A nanobody against a bacterial IPT/TIG domain

The surface covered by this nanobody was a stretch of β-strands, with a small helix and adjoining loops, on an IPT/TIG domain-containing protein from a Deltaproteobacteria bacterium.

Target sequence: MIRAGVSAMLGIASVTLASCTDDGGPRLHAATPASSVAGGMTVLTGTRLCGESGNCATAGGAVRIGLDDAVQANITMYSDTSAEIRIPTVTPVGPTSIVLTVNEKASNTLAFEILPP

Starting nanobody sequence: QVQLQESGGGLVMTGGSLRLSCAVSGRTVSDFSMAWFRQAPGKEREFVSGMSASGGIIYSADSVKDRFTISRDKTKNTVYLQMNSLKPEDTAVYYCAAKRDEGYGNPARPSSIDYWGQGTQVTVSS

A model of the two together, with the target as the first chain:
């Protein structure tokens, strides 16, 4: 019995799917820290957080935390690549997601976790 | 009572520098997102530079971002605006502004500001 030769195809590792869309919408890359208590703070990093213009003085950026009963987080300051947010004290504990919206365009969803107090 | 008091304005030649100060009383400067705005005659009040409550994020208007730097000294409870390479178009009344951390809104928008200073005049001559 002779083993047939196997052509080892180099499997391309999963290409990261963190693609920039051409719709001019924002993209969230990470939260640092990636978890916090309600009432805590985190910094979101990304691109186009102030929209296509990049002018954060005029952009109407908003951050929401949650799925069905999302709550709005307070942006304490942001640039086109980072946003510091205060997590509302009413935010439910457990796994959740964060979305940033600017100029009526929503980011990808970003995984996050609300820790118990 | 929260009060903001600016100082350091004045007359300066084109290319010169000034440092504005904003003393915060009543609460710690770290309770606020702090910002500088300016208003030239006949113009709307416009955002210049701002700092998040943690101090970790700074954002400045494109027209000044390479020339102006916001900073703070928590031990003096004071916010600064270092203005370098001044131009005649920087002539304005400069206002210190504070937005509470628990409020909503963008601290770069005047409508979101909870407290304003009285302003300090900066005049840049040719």
């Amino acid at each position: 019995m002779i083993r047939a030769g196997v052509s080892a195809m180099l499997g391309i590792a999963s290409v990261t799917l963190a693609s920039c869309t051409d719709d001019g919408g924002p993209r969230l890359h990470a939260a640092t820290p990636a978890s916090s208590v309600a009432g805590g703070m985190t910094v979101l990093t990304g691109t186009r957080l102030c929209g296509e213009s990049g002018n954060c003085a005029t952009a109407g950026g908003a951050v929401r935390i949650g799925l069905d009963d999302a709550v709005q987080a307070n942006i304490t300051m942001y640039s086109d690549t980072s946003a510091e947010i205060r997590i509302p004290t009413v935010t439910p504990v457990g796994p959740t997601s964060i979305v940033l919206t600017v100029n009526e365009k929503a980011s990808n969803t970003l995984a996050f976790e609300i820790l118990p107090p | 009572q929260v009060q903001l008091q600016e100082s350091g304005g004045g007359l300066v030649m084109t290319g010169g520098s000034l440092r504005l100060s904003c003393a915060v009383s009543g609460r710690t400067v770290s309770d606020f997102s702090m910002a500088w705005f300016r208003q030239a005659p006949g113009k709307e009040r416009e955002f210049v530079s701002g700092m998040s409550a943690s101090g970790g994020i700074i954002y400045s208007a494109d027209s000044v971002k390479d020339r102006f730097t916001i900073s703070r000294d928590k031990t003096k409870n004071t916010v600064y605006l270092q203005m370098n390479s001044l131009k005649p178009e920087d002539t304005a009344v400069y206002y210190c502004a504070a937005k509470r951390d628990e409020g909503y809104g963008n601290p770069a928008r005047p409508s979101s500001i909870d407290y304003w200073g009285q302003g300090t005049q900066v005049t840049v001559s040719s």

Residues are numbered sequentially along each chain, without an antibody numbering scheme. The target's strands presented Asn74, Thr76, Met77, Tyr78, Glu84 and Arg86, and the helix held Cys56 and Ala57. The nanobody met them mainly through CDR2 and CDR3. All structures, and all verdicts on whether binding rose, fell or held, came from computation rather than experiment. Each trial was compared with the parent, the best design up to that point.

Trial 1. The mutation S52Q lengthened a CDR2 serine that lay against the target's Thr76, Met77 and Glu84 and hydrogen-bonded to that glutamate. Predicted affinity fell sharply. The variant could not be placed reliably on the target. Glutamine can also donate hydrogen bonds, so the likely difficulty was fitting it into a space suited to serine.

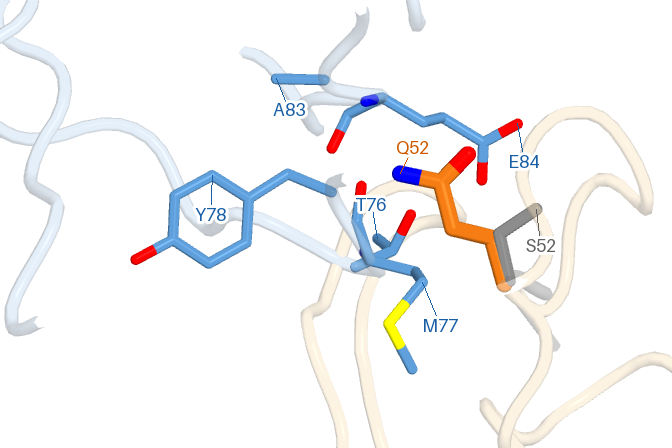
S52Q overlaid on the parent's pose near Thr76, Met77 and Glu84, with the old side chain gray, the new one orange and target residues blue. Each close-up shows one of several predicted models, with close polar atoms joined by dashes; some don't hold up in repeat predictions, and the text doesn't count them.

Trial 2. In CDR3, Y104D replaced a tyrosine that rested on the target's Gln72 and Asn74. The variant was predicted to bind much worse, and no dependable binding geometry emerged. A short, charged aspartate probably could not replace the broad face of the ring.

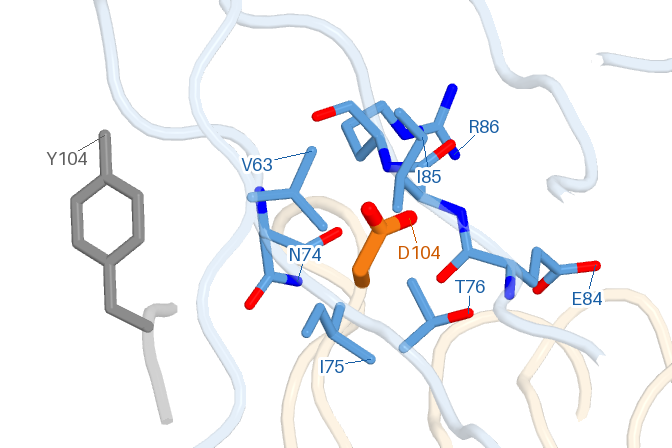
Y104D overlaid on the parent's pose, with the target's Asn74, Ile75 and Thr76.

Trial 3. A108N altered a CDR3 alanine that touched Ala57 in the target's helix. The modelled interaction got much stronger, and the variant became the parent. Asn108 hydrogen-bonded to the backbone of the target's Cys56, while the nearby Gly105 and Asn106 gained backbone partners in the target's Ile75 and Gly61, respectively. Some contacts with Glu84 and Asn74 were lost. The longer side chain seemed to anchor the loop more firmly beside the helix.

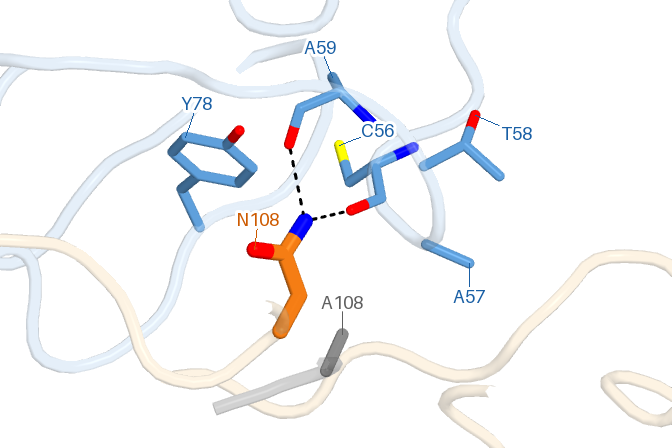
A108N beside the target's Cys56, Ala57 and Ala59.

Trial 4. I57V shortened a CDR2 isoleucine that covered the target's Met77, Tyr78, Ser82, Ala83 and Glu84. Predicted affinity was essentially unchanged, and the parent was kept. Valine still reached Met77, Tyr78 and Glu84, and the binder's Ala53 picked up contacts with Thr76 and Glu84. A smaller branched hydrocarbon apparently covered enough of the patch.

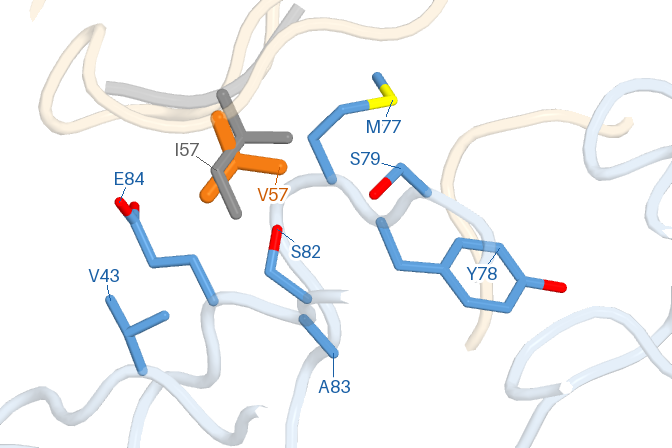
I57V among the target's Met77, Tyr78, Ser82 and Glu84.

Trial 5. I57D put aspartate in place of the same isoleucine, over the target's Met77, Tyr78 and Glu84. The mutation was computed to be strongly unfavorable, leaving the complex without a trustworthy model. Since the similarly sized valine had been tolerated, charge was the likelier cause: a carboxylate would be partly buried against methionine and close to the like charge of Glu84.

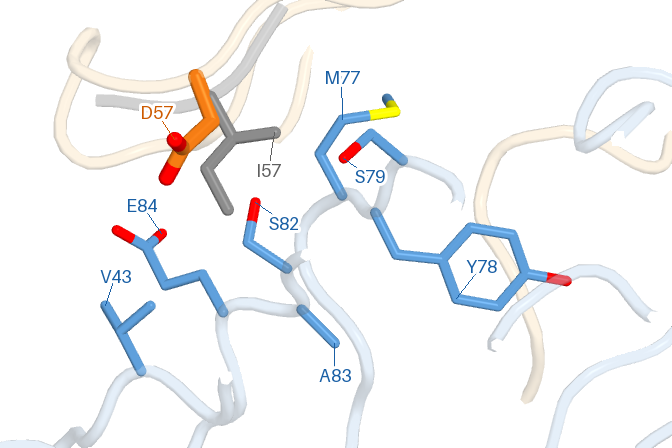
I57D overlaid on the parent's pose, with the target's Met77, Tyr78 and Glu84.

Trial 6. S54I and Y104E were made together. Ser54 in CDR2 had hydrogen-bonded to the target's Glu84, and Tyr104 had leaned on Gln72. The pair was predicted to bind far worse, with no well-defined placement. Isoleucine removed a hydroxyl, and glutamate again exchanged the ring for an acid. Either could have been responsible.

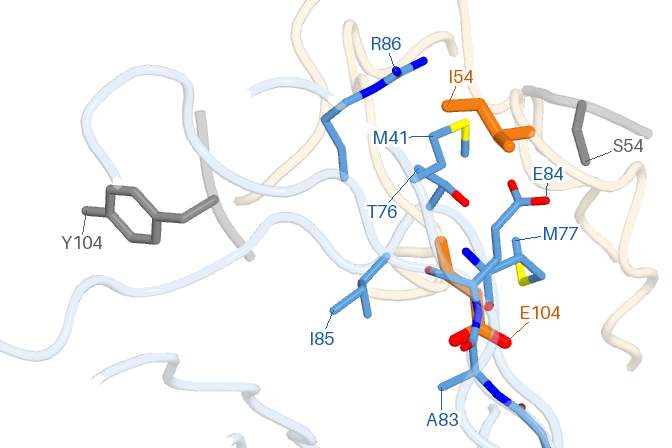
S54I and Y104E overlaid on the parent's pose, with the target's Thr76, Glu84 and Arg86.

Trial 7. D101V removed a CDR3 aspartate that formed a salt bridge with the target's Arg86 and a backbone hydrogen bond with Asn74. Predicted affinity rose, and the mutation was carried forward. Val101 nestled against Met41, Thr76 and Arg86, and the backbone of the binder's Glu102 now bonded to Asn74. Around Ile75, the binder's Lys99 gained a bond while Gly105 lost one. Nonpolar contact probably repaid more than the salt bridge had, since an aspartate must shed bound water to enter an interface.

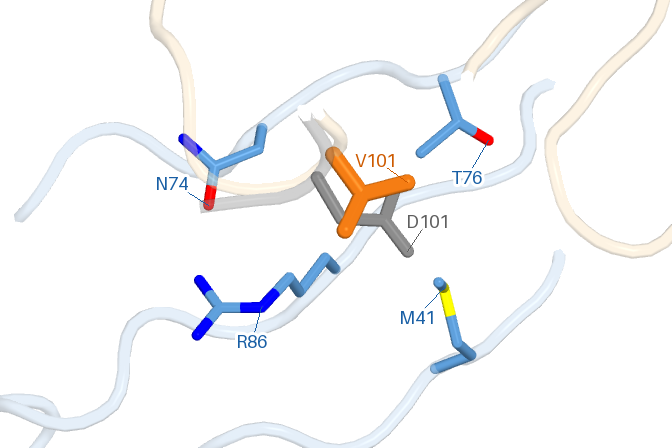
D101V with the target's Met41, Asn74, Thr76 and Arg86.

Trial 8. G50L and S52I both enlarged CDR2 residues. Gly50 had only grazed the target's Met77, while Ser52 lay against Thr76, Met77 and Glu84. The modelled interaction got far weaker, and the nanobody's position became uncertain. Crowding around Met77 was a plausible cause, in keeping with S52Q, though the two mutations could not be separated.

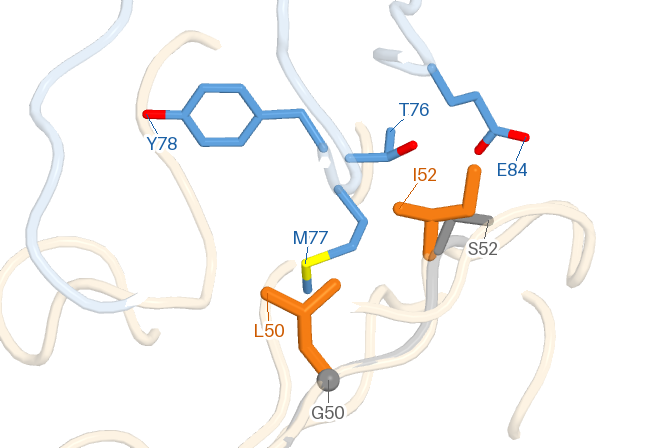
G50L and S52I overlaid on the parent's pose near the target's Thr76, Met77 and Glu84.

Trial 9. S33N in CDR1 was combined with P107W in CDR3. The serine had touched the target's Thr76 and hydrogen-bonded to its backbone, and the proline had sat on Ile75, Thr76 and Met77. The combination was computed to be highly unfavorable and gave no credible complex. Both replacements added bulk against the same strand, and either may have pushed the nanobody away from it.

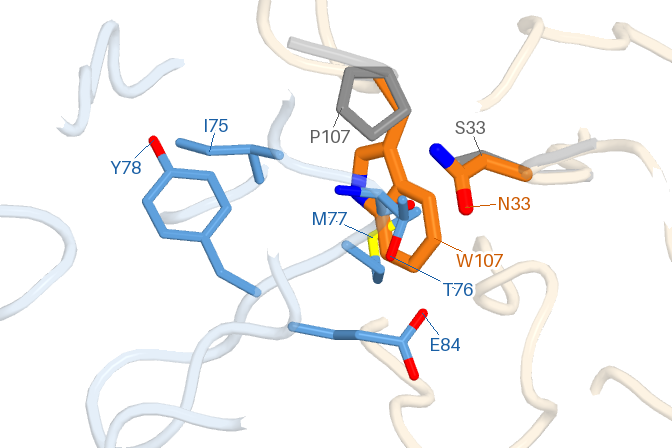
S33N and P107W overlaid on the parent's pose along the target's Ile75, Thr76 and Met77.

Trial 10. S54A and P107R changed the serine bonded to the target's Glu84 and the proline lying across Ile75, Thr76 and Met77. Predicted affinity dropped steeply, and no reliable arrangement was found. Alanine was small enough to fit but lacked the hydroxyl, whereas arginine brought length and charge to a snug, uncharged site. Their separate shares remained unknown.

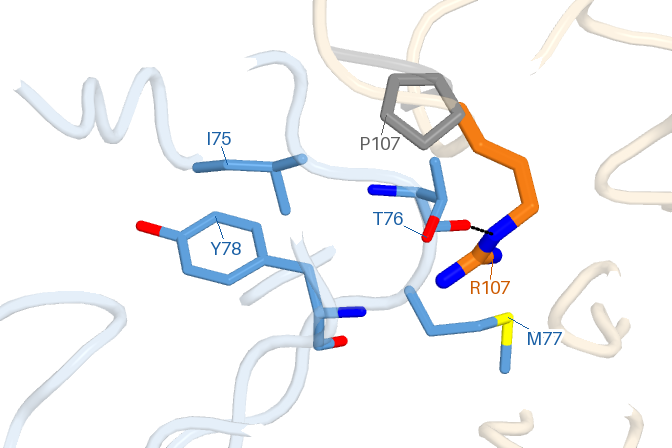
P107R with the target's Ile75, Thr76, Met77 and Tyr78.

Trial 11. G103S added a side chain to a CDR3 glycine whose backbone hydrogen-bonded to the target's Asn74. The mutation was computed to be neutral and was not retained. Ser103 kept that bond, although the neighboring Glu102 lost its own. A contact made through the main chain presumably depended little on whether a small side chain was present.

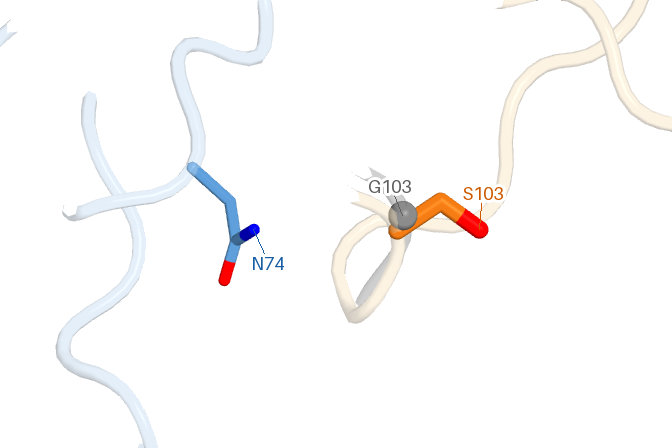
G103S beside the target's Asn74.

Trial 12. I57V was tried again, now with N108F. Ile57 had spanned the target's Met77, Tyr78 and Ser82 to Glu84, while Asn108 touched Ala57 and hydrogen-bonded to the backbones of Cys56 and Ala59. The variant was predicted to bind better, and both mutations passed into the parent. Phe108 gave up those bonds but bridged helix and strand, contacting Cys56, Ala57, Met77 and Tyr78. Val57 kept most of the isoleucine's partners. The earlier neutrality of I57V suggested that the ring supplied the gain by filling this largely nonpolar space, although N108F was never tested alone.

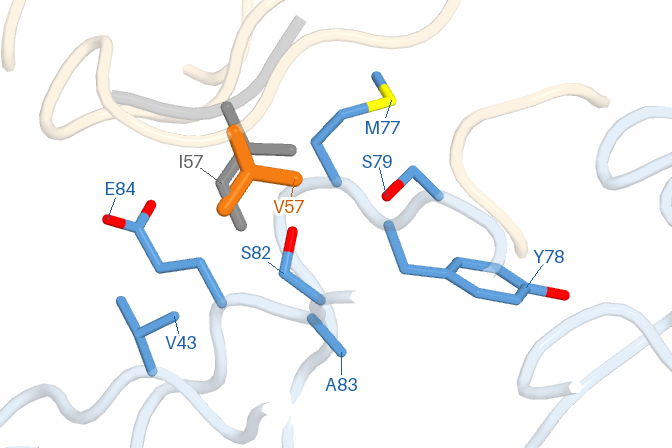
I57V with the target's Met77, Tyr78, Ser82 and Glu84.

Trial 13. G50L was paired with P107Y. The glycine had been just within reach of the target's Met77, and the proline now rested on Thr76, Met77 and Tyr78. The modelled interaction weakened greatly, with no convincing fit to the target. Both larger residues would have competed for room around Met77, and tyrosine would also have removed proline's restraint on the loop. Neither could be singled out.

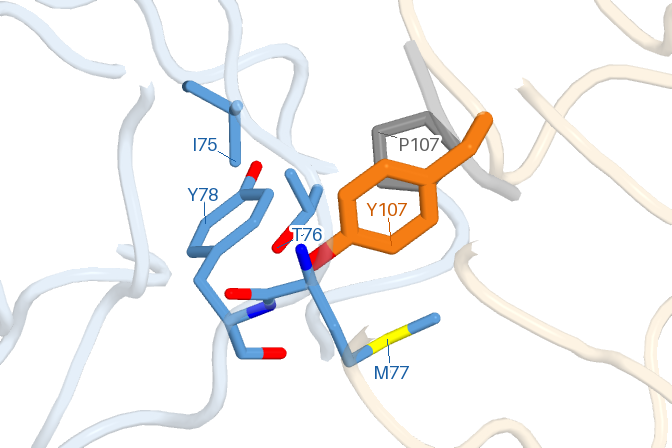
P107Y overlaid on the parent's pose, with the target's Thr76, Met77 and Tyr78.

Trial 14. Y104W enlarged the CDR3 ring that lay on the target's Gln72 and Asn74. Predicted affinity held about level, so the parent stayed. Tryptophan touched the same residues. Set beside the aspartate result, this suggested that the site valued an aromatic face but had little use for a larger one.

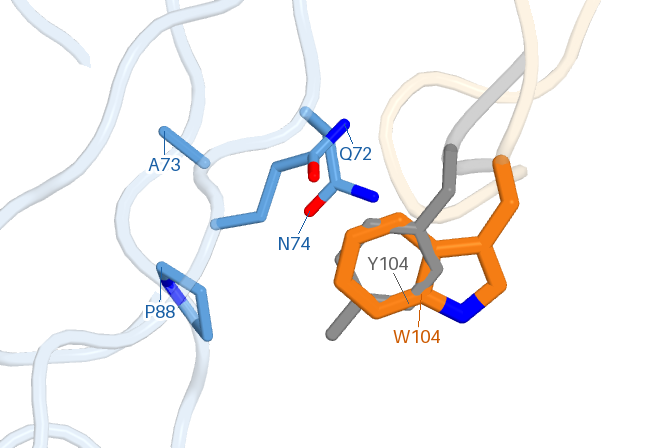
Y104W against the target's Gln72 and Asn74.

Trial 15. G50N alone replaced the CDR2 glycine that skimmed the target's Met77. The variant was predicted to bind much worse. Asn50 did make contact with Met77, but the binder's Ser33 lost its close fit to Thr76, and Lys99 and Glu102 lost hydrogen bonds to Ile75 and Asn74. Despite small gains elsewhere, the added side chain appeared to wedge the nanobody out of register, a reading consistent with both variants containing G50L.

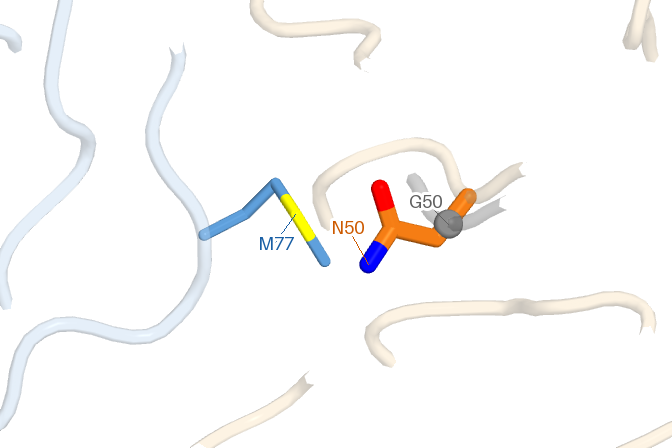
G50N next to the target's Met77.

The best design overall was that of trial 12. It differed from the start by I57V, D101V and A108F, was predicted to bind far better, and had a confidently modelled interface.

Final nanobody sequence: QVQLQESGGGLVMTGGSLRLSCAVSGRTVSDFSMAWFRQAPGKEREFVSGMSASGGVIYSADSVKDRFTISRDKTKNTVYLQMNSLKPEDTAVYYCAAKRVEGYGNPFRPSSIDYWGQGTQVTVSS

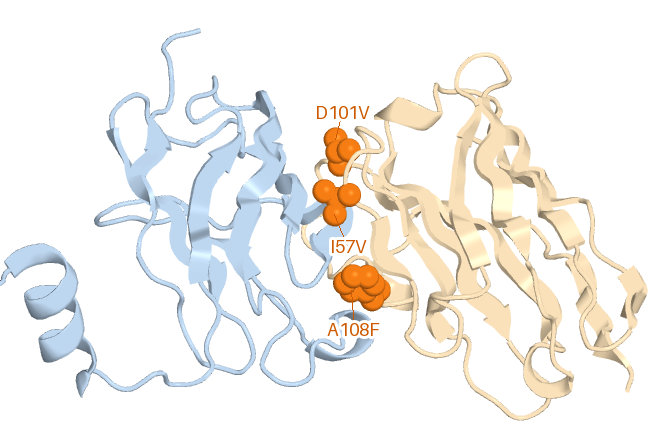
The final complex, with the target pale blue, the nanobody pale orange and the side chains that differ from the start as orange spheres.

The predictions favored a binder that fitted closely along the target's strand from Asn74 to Tyr78 and placed nonpolar side chains on either side. On the binder, this meant phenylalanine at 108 between the helix and Tyr78, valine at 101 against Thr76 and Arg86, valine or isoleucine at 57 over Met77, and tyrosine or tryptophan at 104 on Gln72 and Asn74. Hydrogen bonds completed the modelled interface, from the binder's Ser52 and Ser54 to Glu84, and from Ser33, Tyr59 and Lys99 to the target's backbone.

The predictions also favored keeping the binder's Gly50 and Ser52 small. Ser33, Ser54 and Pro107 seemed best left alone, although they were only changed in pairs of mutations. The main things to avoid were extra bulk at the tight positions facing Thr76 and Met77, and acidic side chains at binder positions 57 and 104. Even opposite the target's Arg86, a compact hydrocarbon was predicted to serve better than a complementary charge.